# Nanobody mutations against a Chloroflexota RNase H type-1 domain-containing protein

Target, an RNase H type-1 domain-containing protein from Chloroflexota: MEGRESCKLVTIMWNFHKVRLARVWVFCDGGLSVADYGDAPRPAPALEFSPGCGALVRNDDGAILDWAWRTLPQVTSVEAEYAGLLLGVELARRQATNEVIFVMDSAVVVGQMTGRFAVNSPRLRRWYRQACEATQRLPKVGFRHVPRAWNPLADALARQAGLPWAALRAQLEKE

Starting nanobody (VHH), numbered sequentially along the chain: QVQLQESGGGLVQPGGSLRLSCAASGTNIRYNVVGWYRQAPGKERELVASILDSGDTAYAESVEGRFTISRDNVKNTLYLQMNSLKPEDTAMYYCRDDRTDSWGQGTQVTVSS

Structure prediction before any mutation:
């Protein structure tokens, strides 16, 4: 038996006071966390840092609401960007919001997710399908492409290797 | 120091062709995500074509089938072959190396009768 009227009233009152954000901004990035190769060939797998992805959520005032990072298996840089988007979806699902805007510095991923680019690569098609399925479970979704310099915290989260965690955490807490 | 220099723009009639070149120095474009962007007056800069680090190519739907991106690893040069040009392809075209976040100065393409 559900609790008496007091259990129902507590649930109803709590739901009526819940605040819903108009939108959140989810900054996503992924990459290989490696130095510029210049003329050198790609490093052997045993010598690379692990690929990684990162995401953070901001409100309209720019305050950081959540953030995360993840190491990845061996993937290309564009596949890592898709992994960043999927991580961003995980964070967005925790938000009570009417709209989610994904902010990314990959013109290819944004172009494919907005229908401006065809997805002809078999490797990318699997990632694209997963991203489409994941974003369909969110409320209204939009995408914004930005220069890499405008996405520094997501880039730092994606690169986690070689970065002092204390400094990164302090930067995230300061913002 | 990374430098990208575009060339090959010009005035062409609808249906015509142009080949853009982007000579790179200070970076080896063979291993990078590289691409061509364009910006028409009053509009935002948009990606037109890219060669991905997988080696796959990607094209905006508006140019697919008409434009071909390629690179010459010996000359460290990126190309864009533009066929069946339309007035809406009129824009300043920029080369970009995604790894270094480097841009060229641009080359103007004008498609007009």
């Amino acid at each position: 038996m559900e609790g008496r009227e007091s259990c129902k009233l507590v649930t109803i009152m709590w739901n009526f006071h819940k605040v819903r954000l108009a939108r959140v901004w989810v900054f996503c990035d992924g990459g290989l966390s490696v130095a510029d190769y210049g003329d050198a060939p790609r490093p052997a797998p045993a010598l690379e840092f692990s690929p990684g992805c990162g995401a953070l959520v901001r409100n309209d005032d720019g305050a950081i609401l959540d953030w995360a990072w993840r190491t990845l298996p061996q993937v290309t840089s564009v596949e890592a960007e898709y992994a960043g988007l999927l991580l961003g979806v995980e964070l967005a699902r925790r938000q009570a919001t009417n709209e989610v805007i994904f902010v990314m510095d990959s013109a290819v991923v944004v172009g494919q997710m907005t229908g401006r680019f065809a997805v002809n690569s078999p490797r990318l098609r699997r990632w694209y399908r997963q991203a489409c399925e994941a974003t369909q479970r969110l409320p209204k979704v939009g995408f914004r492409h930005v220069p890499r310099a405008w996405n520094p915290l997501a880039d730092a989260l994606a690169r986690q290797a070689g970065l002092p965690w204390a400094a990164l955490r302090a930067q995230l807490e300061k913002e | 120091q990374v430098q990208l220099q575009e060339s090959g723009g010009g005035l062409v009639q609808p249906g015509g062709s142009l080949r853009l070149s982007c000579a790179a120095s200070g970076t080896n474009i063979r291993y990078n995500v590289v691409g061509w962007y364009r910006q028409a007056p009053g509009k935002e800069r948009e990606l037109v074509a890219s060669i991905l680090d997988s080696g796959d190519t990607a094209y905006a739907e508006s140019v697919e089938g008409r434009f071909t991106i390629s690179r010459d690893n010996v000359k460290n040069t990126l190309y864009l072959q533009m066929n069946s040009l339309k007035p809406e392809d009129t824009a300043m075209y920029y080369c970009r190396d995604d790894r270094t976040d480097s841009w060229g100065q641009g080359t103007q393409v004008t498609v007009s009768s």

The structures were computed rather than measured, so every effect on binding should be read as a prediction.

## Step 1: D56Q

The CDR2 mutation D56Q was predicted to impair binding severely. In the parent sequence, here the starting nanobody, D56 rested against target loop residue S121 and hydrogen-bonded to it. With glutamine, no reliable binding position emerged. Glutamine can also form hydrogen bonds, so aspartate's shorter reach or negative charge may have mattered. The parent stayed unchanged.

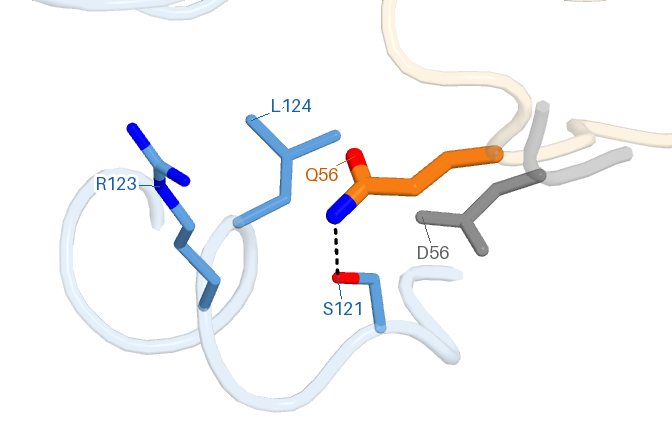
D56Q, with the old side chain in gray, the new one in orange and target residues S121, R123 and L124 in blue. Only one of the repeated predictions is pictured each time, with dashes for its possible hydrogen bonds; some don't hold up in repeat predictions, and the text doesn't count them.

## Step 2: R99N

R99N, in CDR3, was predicted to impair binding. R99 had formed a salt bridge with target D36 and a backbone hydrogen bond with target R148, while lying near the like-charged target R42. The short, neutral asparagine preserved only the backbone bond, and binder D98 lost its own salt bridge to R148. Those losses probably outweighed any relief from repulsion, and arginine stayed.

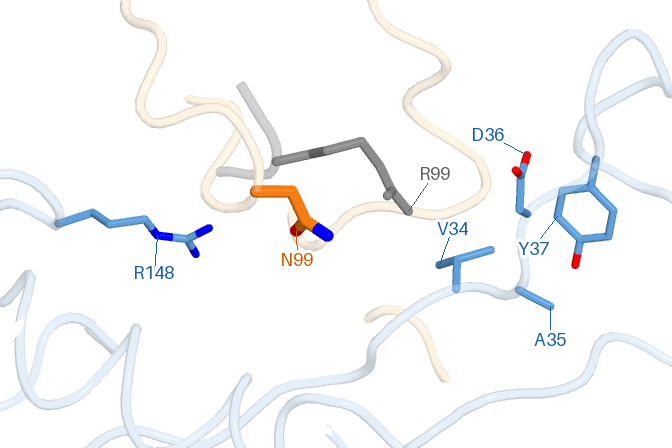
R99N with target V34, A35, D36, Y37 and R148.

## Step 3: L52Y

A large impairment of binding was predicted for L52Y. This CDR2 leucine had made a nonpolar contact with V108 on a target helix, whereas the tyrosine variant could not be placed with any certainty. A bulky, rigid ring with a polar tip may have fitted poorly where leucine sat. The mutation was dropped.

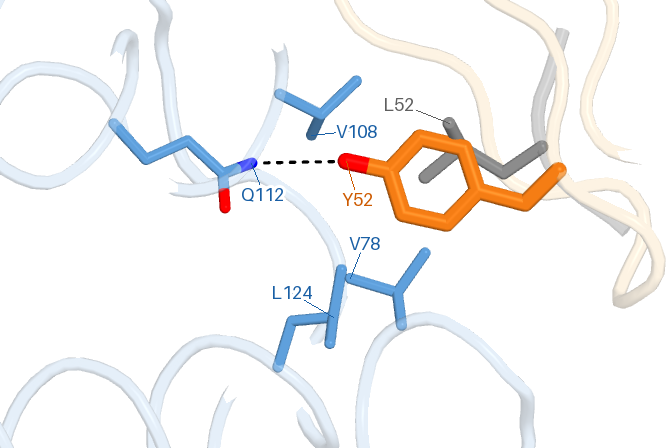
L52Y with target V78, V108, Q112 and L124.

## Step 4: R99A+D101I

Together, the CDR3 mutations R99A+D101I were predicted to impair binding greatly. Alanine could not reproduce R99's salt bridge to target D36, and isoleucine replaced an acid that had only grazed target R148. The modeled complex was too uncertain to yield new contacts, and the effect could not be divided between the mutations. Neither was kept.

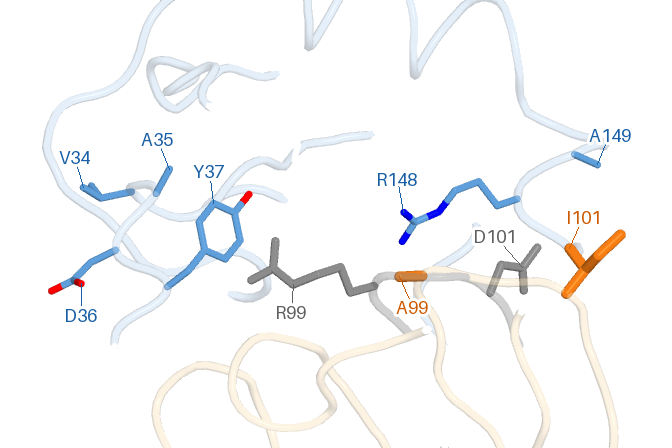
R99A+D101I with target D36, Y37, R148 and A149.

## Step 5: D53Q

D53Q, in CDR2, was predicted to impair binding sharply. D53 had nestled against target helix residue S77, hydrogen-bonding to both its side chain and its backbone. The variant found no dependable docking arrangement. A short carboxylate is well suited to accepting bonds from a hydroxyl and a nearby backbone NH, a geometry that the longer, neutral glutamine probably could not match. D53 was retained.

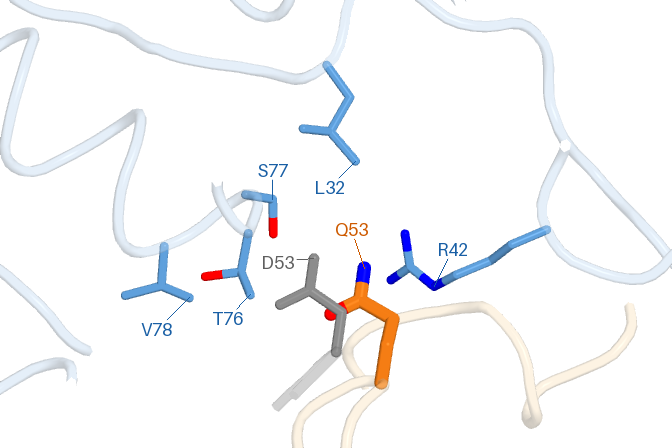
D53Q, laid onto the parent's pose, with target T76, S77 and V78.

## Step 6: T27A

Predicted binding was essentially unchanged by T27A. Neither threonine nor alanine at this CDR1 position touched the target consistently, so trimming the side chain apparently cost the interface nothing. The parent sequence kept T27.

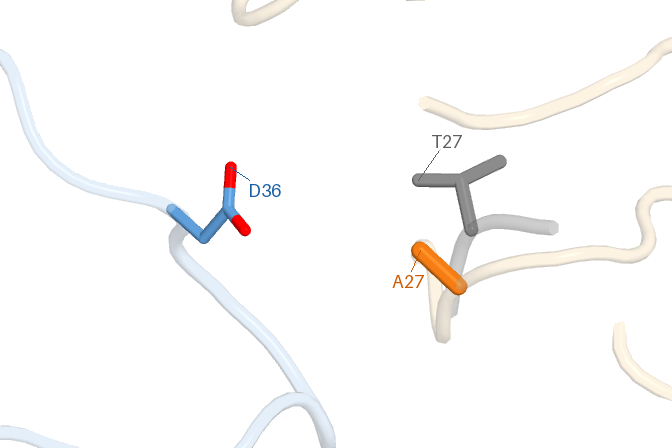
T27A with target D36.

## Step 7: Y31R

Y31R, also in CDR1, was predicted to leave binding about the same. The tyrosine had leaned against target P41 and R42, while arginine made no lasting contact. Binder R99 also ceased to lie close to target R42. Either the tyrosine contacts were worth little or reduced repulsion offset their loss. The mutation was not carried forward.

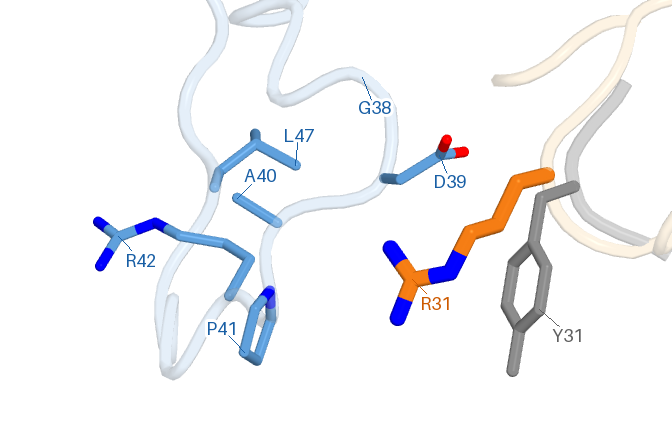
Y31R with target D39, A40, P41 and R42.

## Step 8: N28M+D101N

The pair N28M+D101N was predicted to impair binding heavily. N28 in CDR1 had touched target D39, and D101 in CDR3 had skimmed target R148. The mutations put a nonpolar side chain at the first site and removed a negative charge from the second, and the resulting complex was unreliable. Such modest original contacts did not explain so large an effect. Both mutations were discarded.

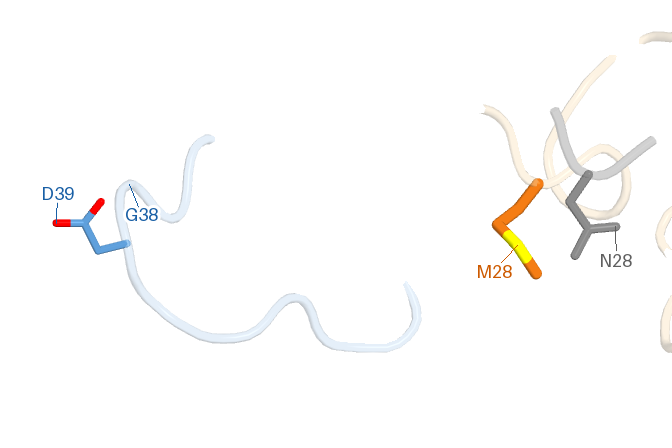
N28M with target G38 and D39.

## Step 9: D56G

For D56G, the prediction was a severe impairment of binding. Glycine removed the CDR2 side chain that had hydrogen-bonded to target S121, and no credible complex was obtained. Since both lengthening and deleting the side chain had fared badly, crowding alone was an unlikely explanation. Aspartate itself seemed important in this parent, through its contact, charge or influence on loop shape, and it stayed.

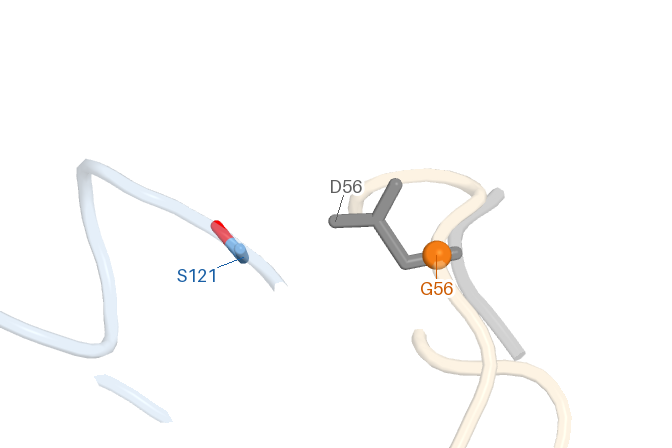
D56G with target S121.

## Step 10: R99Y

R99Y was predicted to impair binding. The tyrosine lay against target R42, replacing a like-charge encounter with an aromatic contact, but it lacked arginine's salt bridge to target D36 and backbone hydrogen bond to target R148. As with asparagine, the results suggested that a neutral residue gave up more than it gained at this CDR3 position. The parent was unchanged.

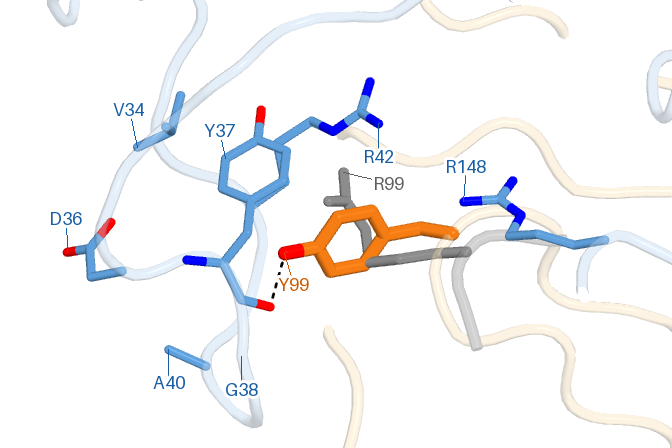
R99Y with target D36, Y37, R42 and R148.

## Step 11: D56I+T100K

Combining D56I+T100K was predicted to impair binding substantially. Isoleucine could not supply the side-chain hydrogen bond from D56 to target S121, while lysine added positive charge at a CDR3 position with no persistent target contact. The variant's placement remained unresolved. This agreed with the earlier D56 mutations, although the lysine's share was unknown, and neither change was adopted.

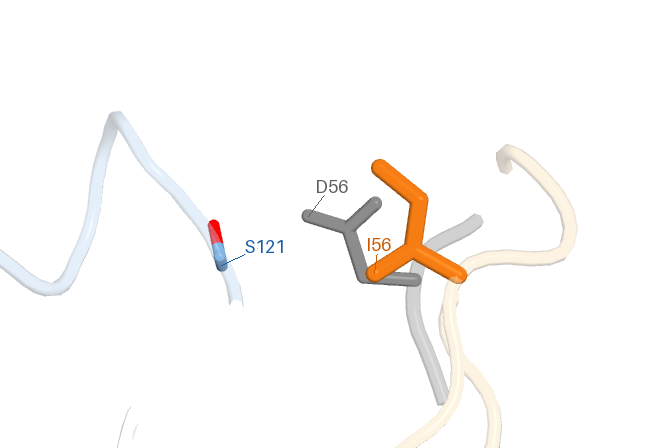
D56I, laid onto the parent's pose, with target S121.

## Step 12: A58L+Y59N

The CDR2 pair A58L+Y59N was predicted to improve binding. A58 had touched only target loop residue F117, whereas leucine reached both F117 and target helix residue V108. Y59 had brushed target R116, F117 and A118, and asparagine brushed just F117. Elsewhere, binder D101 settled against target R148, binder D98 lost its salt bridge to R148, and binder R99 was no longer close to target R42.

Fuller coverage of the hydrophobic V108 and F117 surface was a plausible cause, but neither mutation was tested alone. The double mutant became the parent sequence.

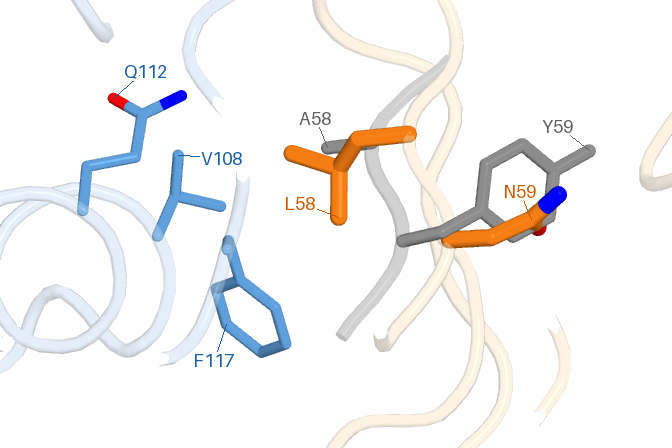
A58L+Y59N with target V108, Q112 and F117.

## Step 13: D53Y+L58A

D53Y+L58A was predicted to impair binding markedly relative to the new parent. D53 had sat against target T76 and S77 and hydrogen-bonded to S77, while L58 had spanned target V108 and F117. With a bulky ring at the polar site and only a methyl group at the nonpolar one, the nanobody had no trustworthy placement. The result echoed D53Q, but it could not isolate the value of L58. Both parent residues remained.

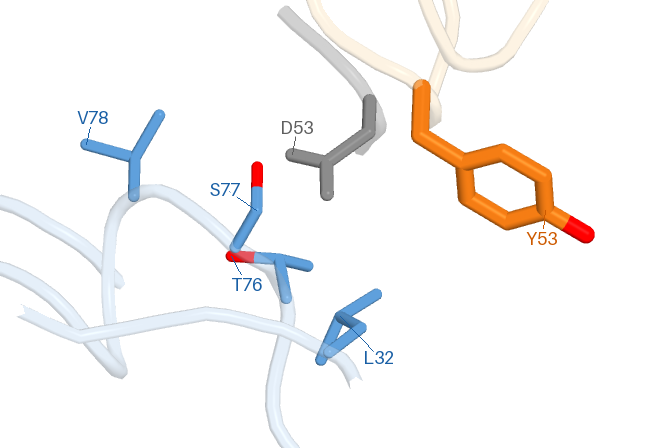
D53Y, laid onto the parent's pose, with target L32, T76, S77 and V78.

## Step 14: R99W+D101L

Binding was predicted to be strongly impaired by R99W+D101L. In this parent, R99 made a backbone hydrogen bond with target R148, and D101 rested against the same arginine. Exchanging both charged CDR3 residues for hydrophobic ones left the complex ill-defined. Losing an acid beside R148 may have contributed, as might the bulk of tryptophan, but the two could not be separated. The pair was set aside.

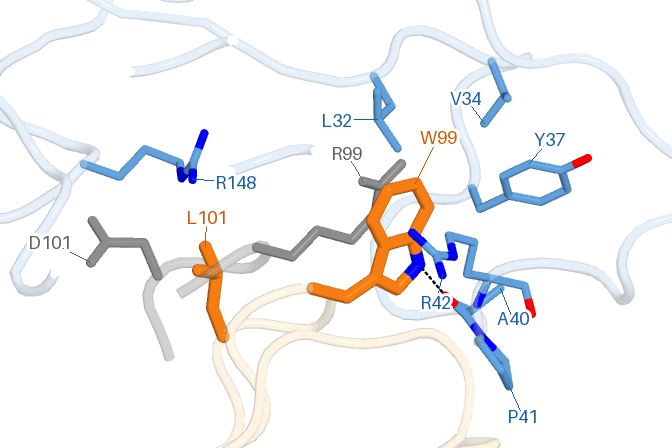
R99W+D101L with target L32, Y37, R42 and R148.

## Step 15: Y31G

Y31G was predicted to improve binding. By this point, Y31 had no consistent contact with the target, and glycine made none either, so contacts at the mutated site did not explain the gain. Binder D98, however, recovered its salt bridge with target R148. Glycine's small size or backbone freedom may have let the loops settle differently, in a way that arginine had not in the earlier parent. Y31G joined the parent sequence.

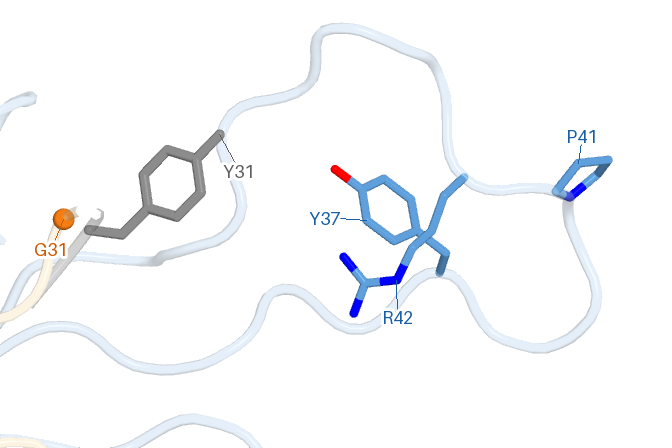
Y31G with target Y37, P41 and R42.

## Step 16: S54L

The prediction for S54L, in CDR2, was improved binding. Serine had only just reached target loop residue T76, while leucine lay against both T76 and target helix residue R123. Although those residues are polar, threonine's methyl group and arginine's aliphatic stem offer nonpolar surface that could suit leucine.

The nanobody also shifted on the target. Binder D53 gained a hydrogen bond to the backbone of target V78, and binder R99 came against target Y37. The binder's D56 lost its hydrogen bond to target S121, and its D98 lost the salt bridge to target R148, so neither interaction appeared indispensable in this arrangement. S54L was carried forward.

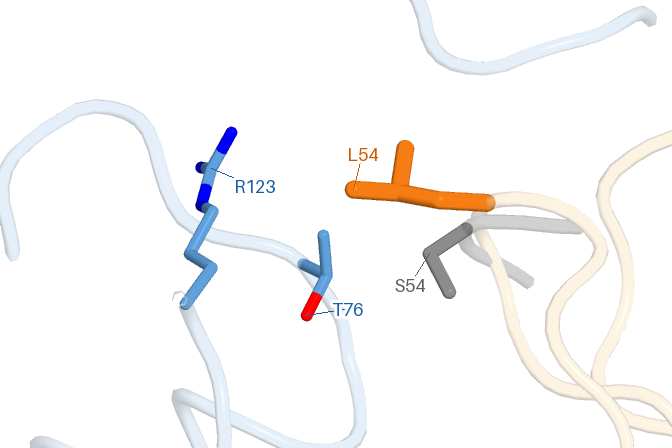
S54L with target T76 and R123.

## Step 17: N28I

N28I was predicted to have little effect on binding. The CDR1 asparagine now made only glancing contact with target P41, and isoleucine had no stable contact at all. The position appeared peripheral, with nothing gained from a hydrophobic side chain, and the parent sequence stood.

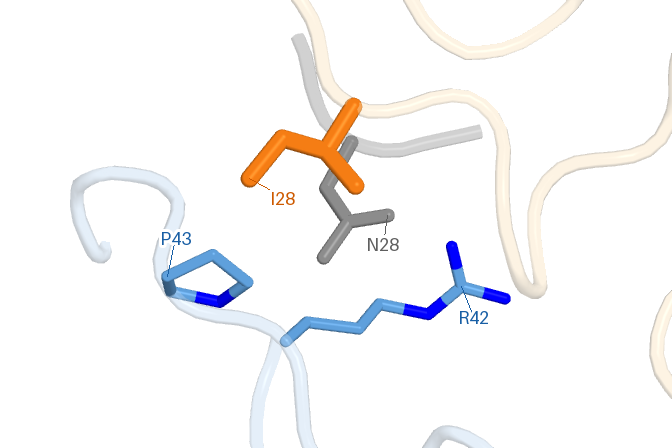
N28I with target R42 and P43.

## What the predictions favored

The best design came from step 16 and carried Y31G+S54L+A58L+Y59N. It had a well-defined modeled interface and was predicted to bind far better than the starting nanobody.

Final sequence: QVQLQESGGGLVQPGGSLRLSCAASGTNIRGNVVGWYRQAPGKERELVASILDLGDTLNAESVEGRFTISRDNVKNTLYLQMNSLKPEDTAMYYCRDDRTDSWGQGTQVTVSS

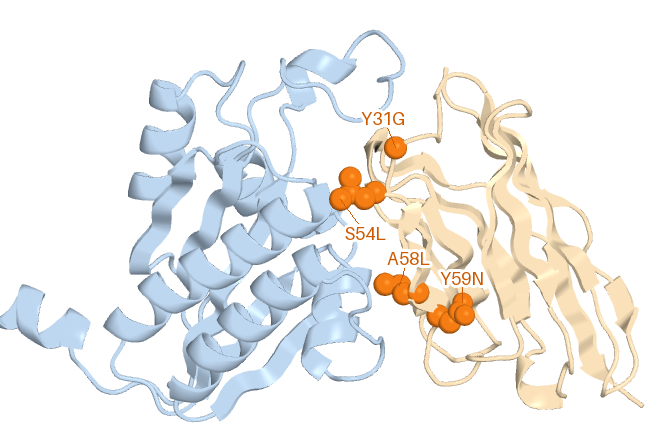
The whole final complex, with the target in pale blue, the binder in pale orange and side chains that differ from the start as orange spheres.

The predictions favored nonpolar coverage of target A107, V108 and F117. Binder framework residues Y37, L47 and A60, none of which was varied, shared this surface with L52 and L58 in CDR2. Leucine was preferred to tyrosine at binder position 52, and L58 was favored in combination with N59. Along the adjoining target loop, binder E61 and T57 made backbone hydrogen bonds with R116 and N120, respectively.

At target T76, S77 and V78, the models favored a short acidic hydrogen-bond acceptor, binder D53, next to a leucine at binder position 54 that reached T76 and R123. Aspartate also remained the safest choice at binder position 56, even though its bond to target S121 was absent from the final complex.

In CDR3, the favored residue at position 99 was arginine, which finally lay against target L32 and Y37 and hydrogen-bonded to the latter. Target R148 was met by a backbone hydrogen bond with binder D98 and by contact with binder D101, despite the nearby like charge of binder R96. Keeping D101 looked prudent, though it was only ever changed alongside another residue. CDR1 made no steady contact in the final model, and glycine was favored at its position 31.

Overall, the predictions favored leucine-sized side chains on the nonpolar surfaces reached by CDR2, and argued against an aromatic ring at binder position 52, the replacement of D53 or D56, and the removal of CDR3's charges at positions 99 and 101.